# Fitting a nanobody to an MTH1187 family protein

The surface this nanobody covers is mostly helical, with loops at its margins and charged side chains scattered among hydrophobic ones. It belongs to the target, a bacterial thiamine-binding protein of the MTH1187 family. All structures and outcomes here are predictions from a structural model, plausible but untested by experiment.

Target sequence: MPMFQITIIPITGKTNIGVSDYIAEIIQFLKESKADYTLTPTATVVNCDTIEECFATMYKMHTLLFDRHNLPRIITNIMIDDRRDIKATPQDKIRDVEDKLI

Starting binder: QVQLVESGGGLVQAGGSLRLSCAASRSDLIIFFMGWYRQAPGKQRELVADISKSGGAFYADSVKGRFTIARDNAKNTAYLQMNSLKPEDTAVYYCNALIYLEALRPLWGQGTQVTVSS

The predicted pose of the binder on its target:
């Protein structure tokens, strides 16, 4: 079950302008699209059924703000975890680490 | 080859309704997202509505409550019901789909003129 972690950094060309409003638009898109997502302080984690769905979702998340605003630049950082030997959720991975804490 | 076949559109009075449709020319592909963008003269192309494979719909703020997107996955077809049309909705409407057929790629329709007279 593939997953990805994504951080989207809109570059507005102006200082100190409402980046949180832009991130909220992307999250609202995920919510309305019924995606399996988790927002963290530094990134958004998304679970997909297939690797193709991961890339389709990344594509929409990256392009959404360009499609709605006149932005000059977006920097996007992505980490993909495509494990095919077992089915594991992000919560399963966190729990496995937590169970090993002394 | 895969094409998007668009229909609907035309001239309508303000307050009227139109229904756009967009069908993929093949049935043996996966369509992750379907939707419409629009472009008025001298303006940037903007997203109007989008619908995921699971049926989740997203709308531009300017059309929420007036437009409804739906899809029929068996026919690989999307529909945009446009109600309470305003002159500001006048644009060329382009169907867009994000598909998988041997590779992930976007497809664009040829565009359909929608004109709303006051």
């Amino acid at each position: 079950m593939p997953m990805f972690q994504i951080t989207i950094i809109p570059i507005t060309g102006k200082t100190n302008i409402g980046v949180s409003d832009y991130i909220a638009e992307i999250i609202q898109f995920l919510k309305e699209s019924k995606a399996d997502y988790t927002l963290t302080p530094t990134a958004t984690v998304v679970n997909c059924d297939t690797i193709e769905e991961c890339f389709a979702t990344m594509y929409k998340m990256h392009t959404l703000l360009f499609d709605r605003h006149n932005l000059p630049r977006i920097i996007t950082n992505i980490m993909i975890d495509d494990r095919r030997d077992i089915k594991a959720t992000p919560q399963d991975k966190i729990r496995d680490v937590e169970d090993k804490l002394i | 080859q895969v094409q998007l076949v668009e229909s609907g559109g035309g001239l309508v009075q303000a307050g009227g309704s139109l229904r756009l449709s967009c069908a993929a020319s093949r049935s043996d592909l996966i369509i992750f997202f379907m939707g419409w963008y629009r472009q008025a003269p001298g303006k940037q192309r903007e997203l109007v509505a989008d619908i995921s494979k699971s049926g989740g719909a997203f709308y531009a703020d300017s059309v929420k409550g007036r437009f409804t997107i739906a899809r029929d996955n068996a026919k690989n077809t999307a529909y945009l019901q446009m109600n309470s049309l305003k002159p500001e909705d006048t644009a060329v409407y382009y169907c867009n789909a994000l598909i998988y057929l041997e590779a992930l790629r976007p497809l664009w329709g040829q565009g359909t003129q929608v004109t709303v007279s006051s």

Numbering runs sequentially along each chain, without an antibody numbering scheme. Every mutation is in the binder, and each mutant is compared with the parent sequence, the best design up to that point.

## CDR2 and the base of CDR3

Problem. What does F58T, in CDR2, do to affinity for the target?

Solution. It raises predicted affinity. Phenylalanine packs against target F29 and E32, and threonine keeps both contacts with much less bulk. A small, partly polar side chain may sit more comfortably between an aromatic ring and a carboxylate, although the contacts alone do not explain the gain. F58T joins the parent sequence.

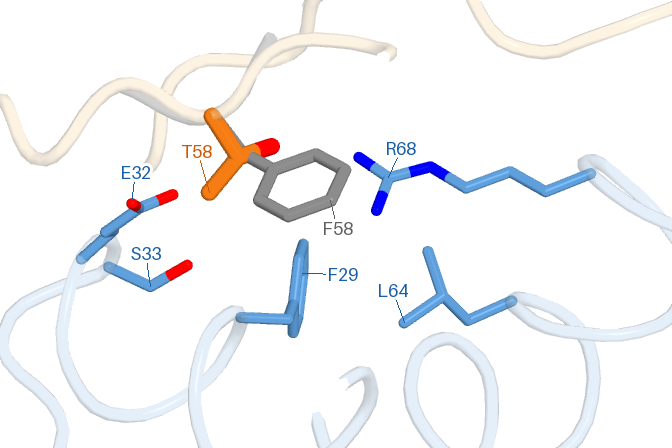
F58T beside target F29, E32, S33, L64 and R68, with the old side chain gray, the new one orange and target residues blue. In every panel, a dashed line is a polar contact in that particular model; the text follows the consensus of the predictions, so the two can differ.

Problem. Is the Y59I mutant, changed in CDR2, a better binder than the parent sequence?

Solution. No, it is predicted to be poorer. The binder's tyrosine only grazes target E32 and R68, and isoleucine grazes just E32. The larger losses lie elsewhere: binder L47 and S52 lose their hydrogen bonds to the backbone of target D67 and S33, respectively, and binder T58 leaves target E32. The ring may help position its neighbors, and Y59 stays.

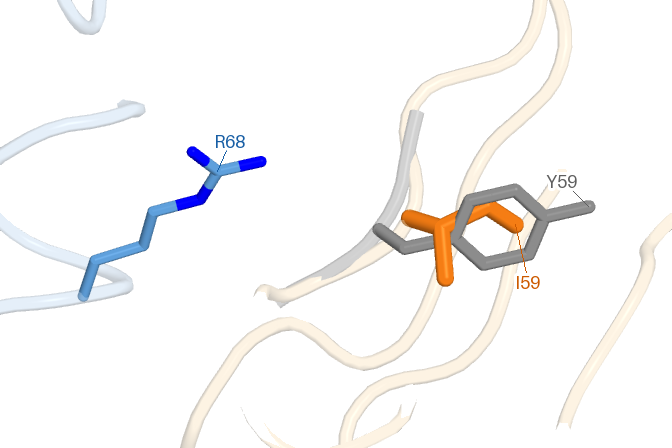
Y59I near target R68.

Problem. Does S54Y, in CDR2, help or harm binding?

Solution. It helps, in the model. Serine makes a hydrogen bond to the backbone of target S33. Tyrosine gives that up but reaches farther, packing against target K34 and E53 and hydrogen bonding to D49 and E53. Binder K53 also gains a salt bridge to target E53. A ring tipped with a hydroxyl seems well suited to lying along charged side chains while donating to a carboxylate. S54Y is carried forward.

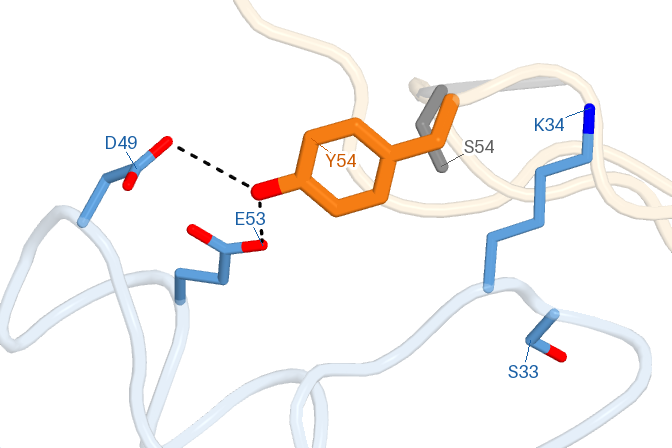
S54Y with target S33, K34, D49 and E53.

Problem. Is there any binding benefit from L98Y, at the base of CDR3?

Solution. None; it is a large predicted liability. Leucine rests against target A56, Y59 and K60, whereas the tyrosine mutant has no reliable modelled placement on the target. A longer, rigid side chain may not fit here, though that cannot be checked without a dependable structure. L98 stays.

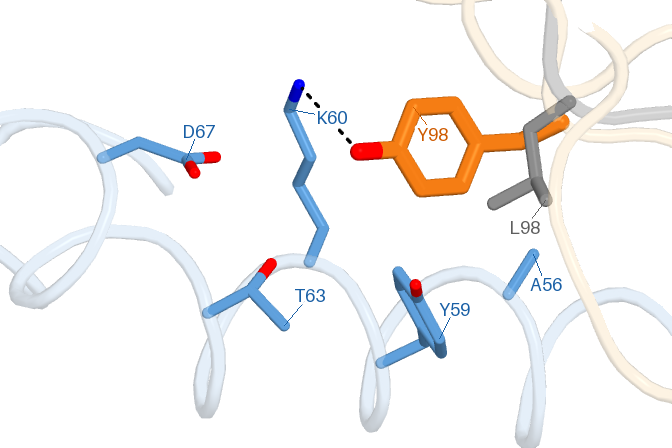
L98Y with target A56, Y59, K60, T63 and D67.

Problem. How does A57H, in CDR2, affect affinity?

Solution. It lowers predicted affinity sharply. Alanine only brushes target E32. With histidine, the two backbones form a hydrogen bond there, but binder S52 stops packing against target S33. The larger residue may shift the loop at a cost that the new bond cannot repay. The mutation is dropped.

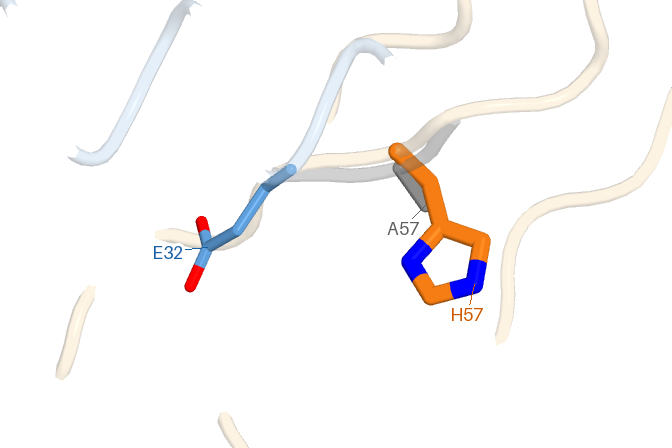
A57H beside target E32.

Problem. Does T58L, in CDR2, make a better binder than the parent sequence?

Solution. No, the prediction is much poorer. Threonine packs against target F29 and E32, while leucine holds only F29, and binder A57 gains a backbone hydrogen bond to target E32. Since threonine outdoes both phenylalanine and leucine, the site probably prefers a compact, partly polar residue to more hydrophobic bulk. T58 stays.

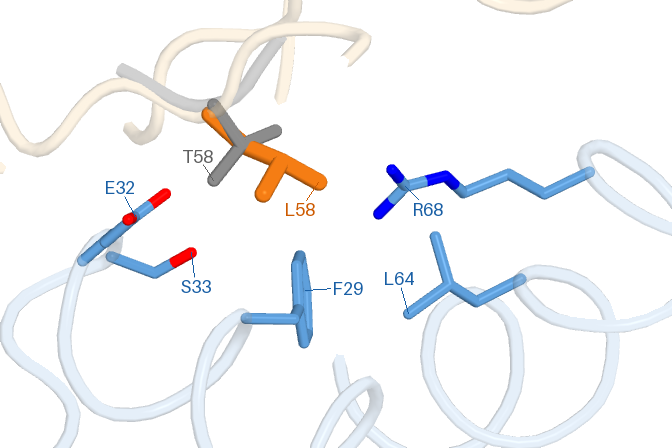
T58L with target F29, E32, S33, L64 and R68.

## Along CDR3 and across CDR2

Problem. Does A103E, in CDR3, help binding or harm it?

Solution. It is predicted to help. Neither alanine nor glutamate makes a lasting contact with the target, although binder F33 now also packs against target T57. The effect may be indirect, through loop shape or charge, but the contacts do not settle it. A103E enters the parent sequence.

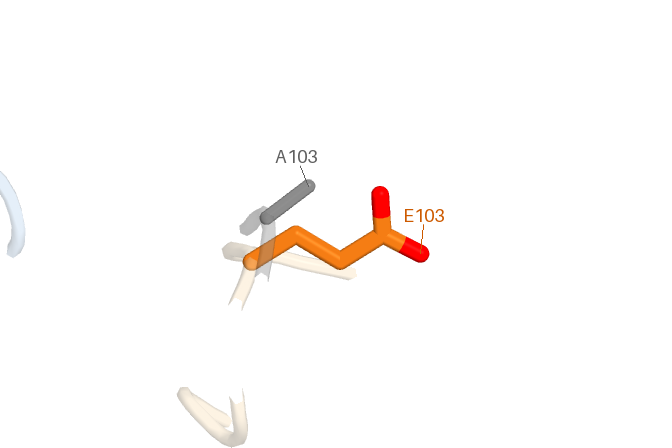
A103E, with no target residue close enough to be drawn.

Problem. Does binding gain anything from D50P, at the start of CDR2?

Solution. No, predicted binding suffers badly. Aspartate forms a salt bridge with target K60, which proline trades for packing against target F29. Binder L47 gains packing on target D67, and binder T58 a hydrogen bond to target R68. However, binder K53 loses a salt bridge to target D49, and binder Y54 stops packing on target E53. Proline removes both a charge and a backbone NH, so lost pairing and a distorted strand could each contribute. D50 stays.

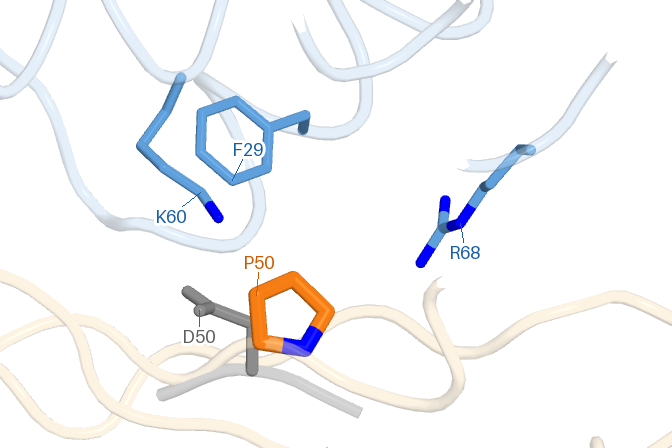
D50P with target F29, K60 and R68.

Problem. What does A57T, in CDR2, do to affinity?

Solution. It lowers predicted affinity by a wide margin. As with histidine, alanine's light touch on target E32 becomes a hydrogen bond between backbones. Meanwhile binder L47 loses its backbone bond to target D67, and binder Y54 comes away from target K34. Two quite different larger residues both disturb other contacts, which suggests that this position needs to be small. A57 stays.

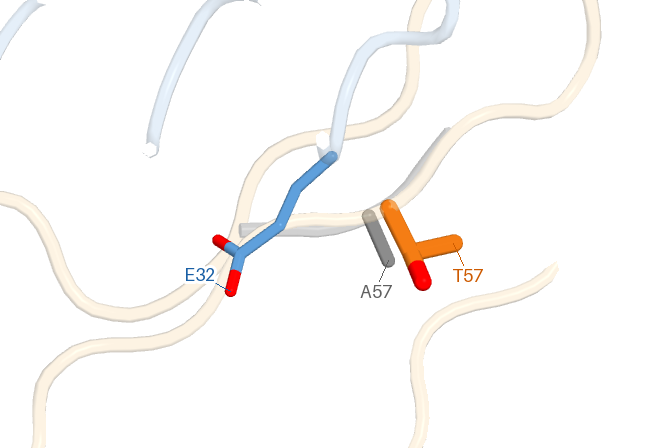
A57T beside target E32.

Problem. Is the Y54M mutant, changed in CDR2, a better binder than the parent sequence?

Solution. No, it is expected to bind less well. Methionine keeps the packing against target K34 but loses tyrosine's packing on E53 and its hydrogen bonds to D49 and E53. Binder K53 loses its salt bridges to those same acids, and binder F33 leaves target T57. Serine is polar but short and methionine long but nonpolar, so tyrosine probably succeeds by combining reach with a hydroxyl. Y54 stays.

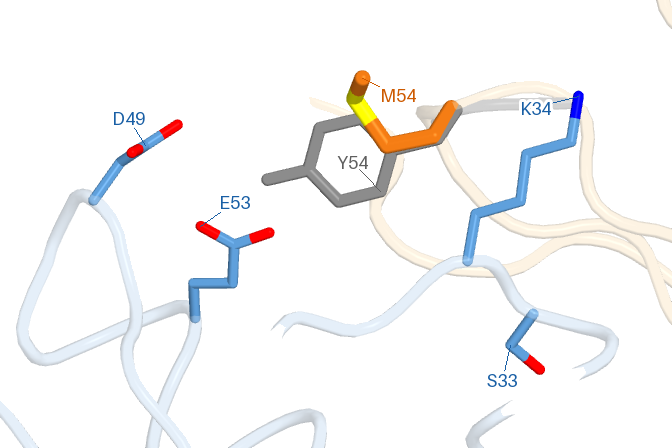
Y54M with target S33, K34, D49 and E53.

Problem. Is P106E, late in CDR3, a help or a harm to binding?

Solution. It is a help, by prediction. Proline has no persistent contact with the target, whereas glutamate packs against target Y59 and hydrogen bonds to it. A carboxylate is a good acceptor for a tyrosine hydroxyl, which plausibly explains the gain. Elsewhere, binder K53 takes over from binder Y54 in packing against target E53. P106E is carried forward.

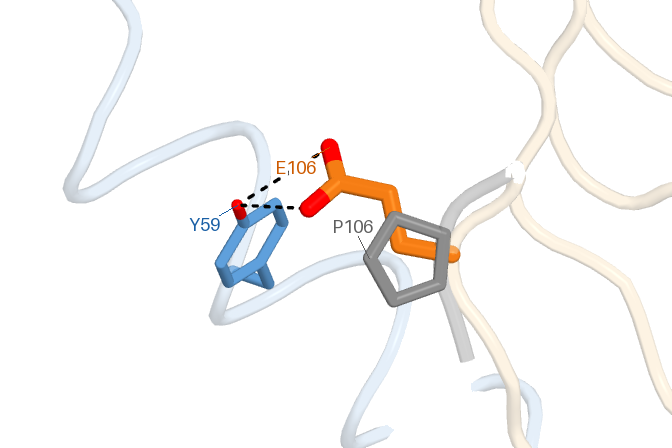
P106E beside target Y59.

Problem. Is there any binding benefit from Y59F, in the binder's CDR2?

Solution. The model shows neither benefit nor harm. In this parent sequence, binder Y59 hydrogen bonds to target R68 through its backbone, and phenylalanine does the same. Binder Q44 gains a hydrogen bond to the backbone of target F66, without a clear payoff. Together with Y59I, this suggests that the ring matters and the hydroxyl is dispensable. The parent sequence keeps Y59.

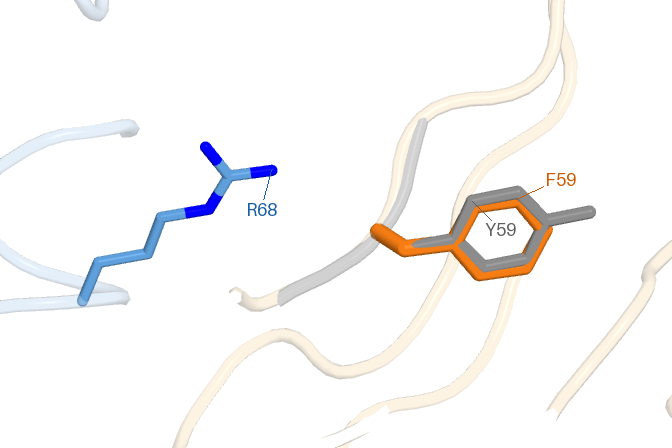
Y59F near target R68.

## Where the three loops meet the target

Problem. What happens to affinity with F33D, in CDR1?

Solution. Predicted affinity falls steeply. The binder's phenylalanine packs against target F29, A56, T57 and K60, and with aspartate the model finds no convincing way to seat the binder. Although a lysine is nearby, a short, charged side chain probably cannot replace a ring over this largely nonpolar patch. F33 stays.

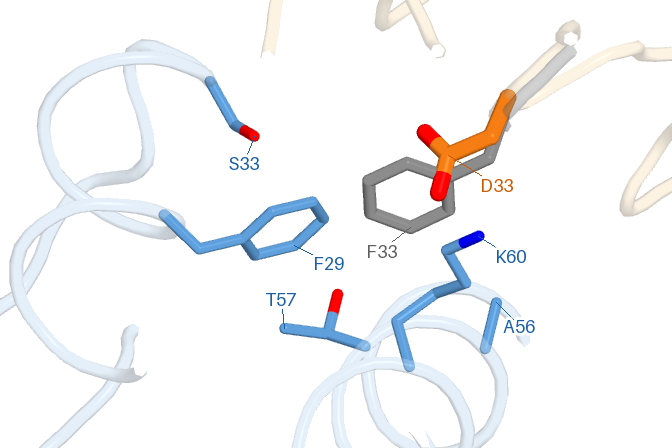
F33D laid onto the earlier design's pose, with target F29, S33, A56, T57 and K60.

Problem. Does F33I, at the same CDR1 position, improve on the parent sequence as a binder?

Solution. No, it is predicted to be far poorer, and its placement is again uncertain. Isoleucine is hydrophobic, but it is smaller and branches near the backbone. Spanning target F29, A56, T57 and K60 seems to take the breadth of a flat ring as well as nonpolar character. The mutation is dropped.

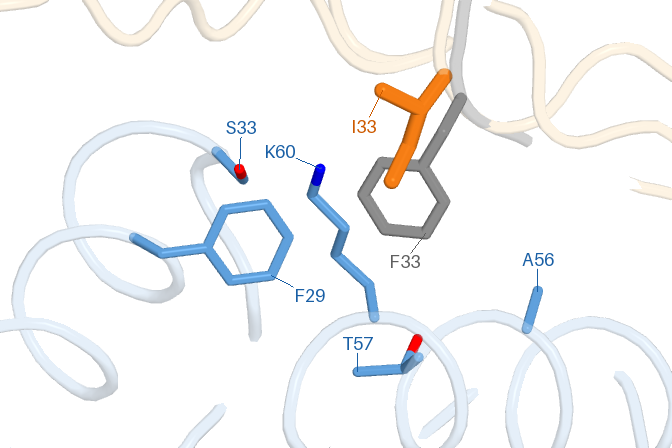
F33I with target F29, S33, A56, T57 and K60.

Problem. Does L98K, in CDR3, help or harm binding?

Solution. It harms predicted binding greatly, leaving no trustworthy model of the complex. Lysine would put a positive charge where leucine packs against target A56, Y59 and K60, possibly close to the charge of K60 itself. As tyrosine also fares badly, shape is likely to matter alongside charge. L98 stays.

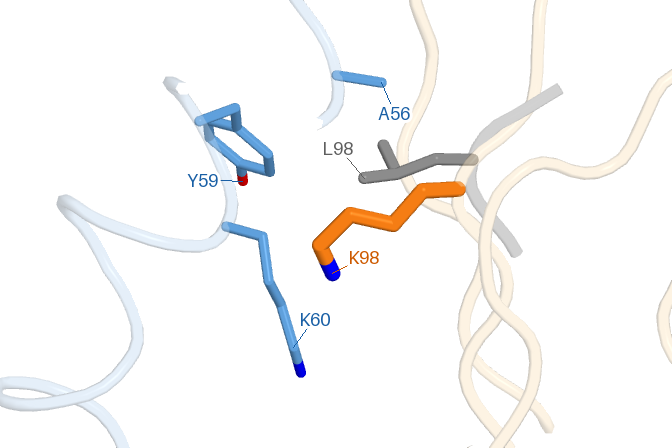
L98K with target A56, Y59 and K60.

Problem. Does S52D, in CDR2, bring any binding benefit?

Solution. None; the predicted cost is large. The binder's serine packs against target S33 and hydrogen bonds to its backbone, while the aspartate mutant cannot be placed with confidence. If serine donates to a backbone carbonyl, a bulkier carboxylate could not take over that role. S52 stays.

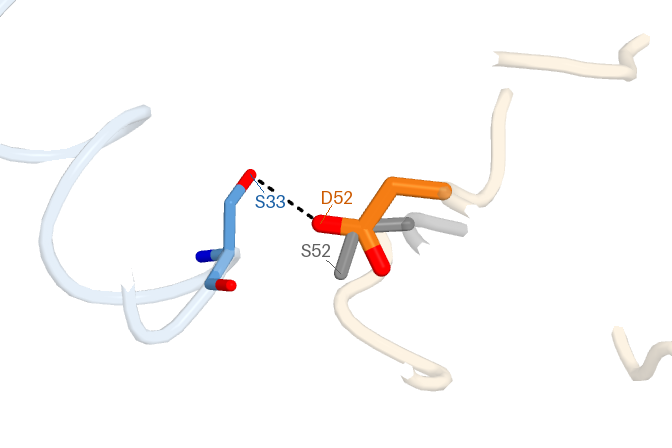
S52D beside target S33.

Problem. What does F33N, in CDR1, do to affinity?

Solution. It lowers predicted affinity severely, with no dependable bound structure. Asparagine is about the size of aspartate but neutral, so charge alone is unlikely to explain the F33D result. The common factor in all three replacements is loss of the ring that covers target F29, A56, T57 and K60. F33 stays.

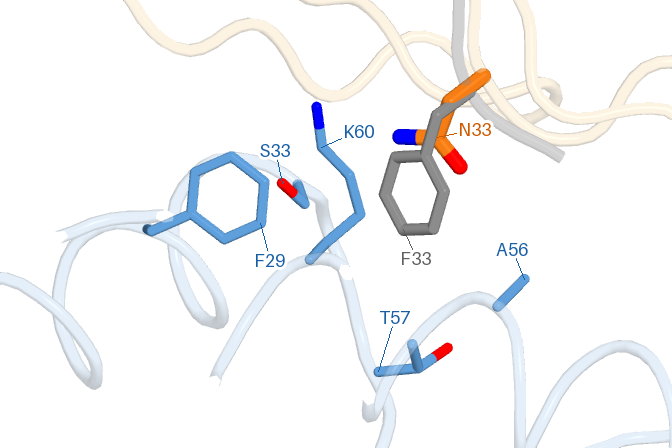
F33N laid onto the earlier design's pose, with target F29, S33, A56, T57 and K60.

Problem. Is the L98A mutant, changed in CDR3, a better binder than the parent sequence?

Solution. No, it is much poorer by prediction, and the model cannot settle where it sits. Alanine is probably too short to cover target A56, Y59 and K60 as leucine does. With aromatic, charged and small replacements all disfavored, the site appears to need a medium-sized aliphatic side chain. L98 stays.

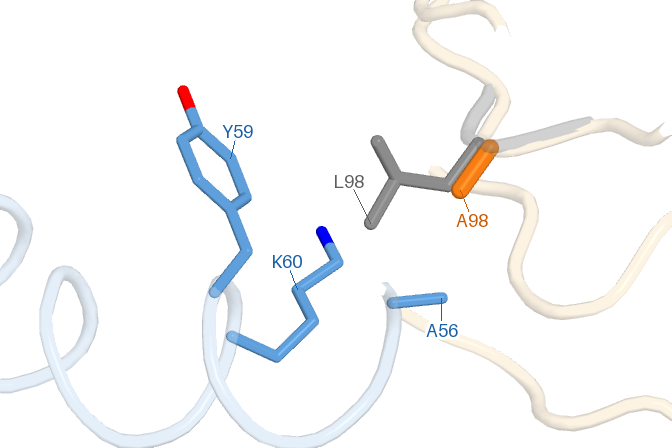
L98A with target A56, Y59 and K60.

## The whole interface

The best design carries S54Y, F58T, A103E and P106E. It is predicted to bind far better than the starting nanobody, and its interface is modelled with confidence.

Final binder: QVQLVESGGGLVQAGGSLRLSCAASRSDLIIFFMGWYRQAPGKQRELVADISKYGGATYADSVKGRFTIARDNAKNTAYLQMNSLKPEDTAVYYCNALIYLEELRELWGQGTQVTVSS

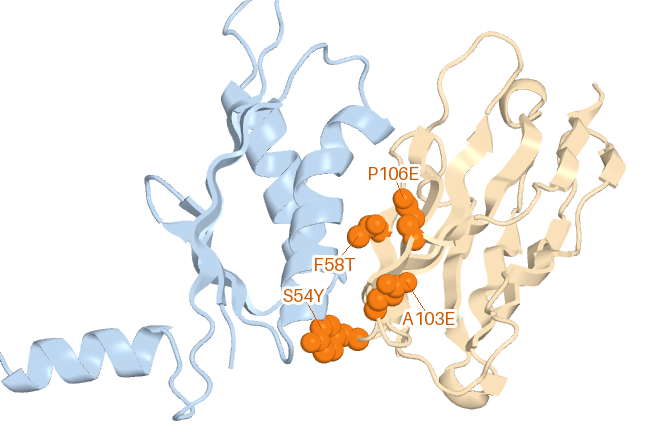
The final complex, with the target pale blue, the binder pale orange and side chains that differ from the start shown as orange spheres.

The predictions favor a closely fitted hydrophobic center over target A56 and K60, with an aromatic ring at binder position 33 and leucine at 98. Binder F32, Y100 and L104 extend the packing toward target E52, E53 and F55, and binder Y37 and L47 hydrogen bond to target D67, though none of these is tested by mutation.

Around that center, the predictions favor matched polar partners: binder D50 for target K60, a small hydroxyl at binder 52 for the target S33 backbone, binder K53 and Y54 for the target's acidic D49 and E53 patch, and binder E106 for target Y59. The binder also does best with alanine at 57, threonine at 58, an aromatic ring at 59 and, for unclear reasons, glutamate at 103.

They disfavor reshaping the center or making it polar, placing proline at binder 50 or aspartate at 52, and adding bulk at 57 or 58. A new backbone hydrogen bond to target E32 is no reason to keep a mutation, since each mutant that gains one is predicted to bind much less well.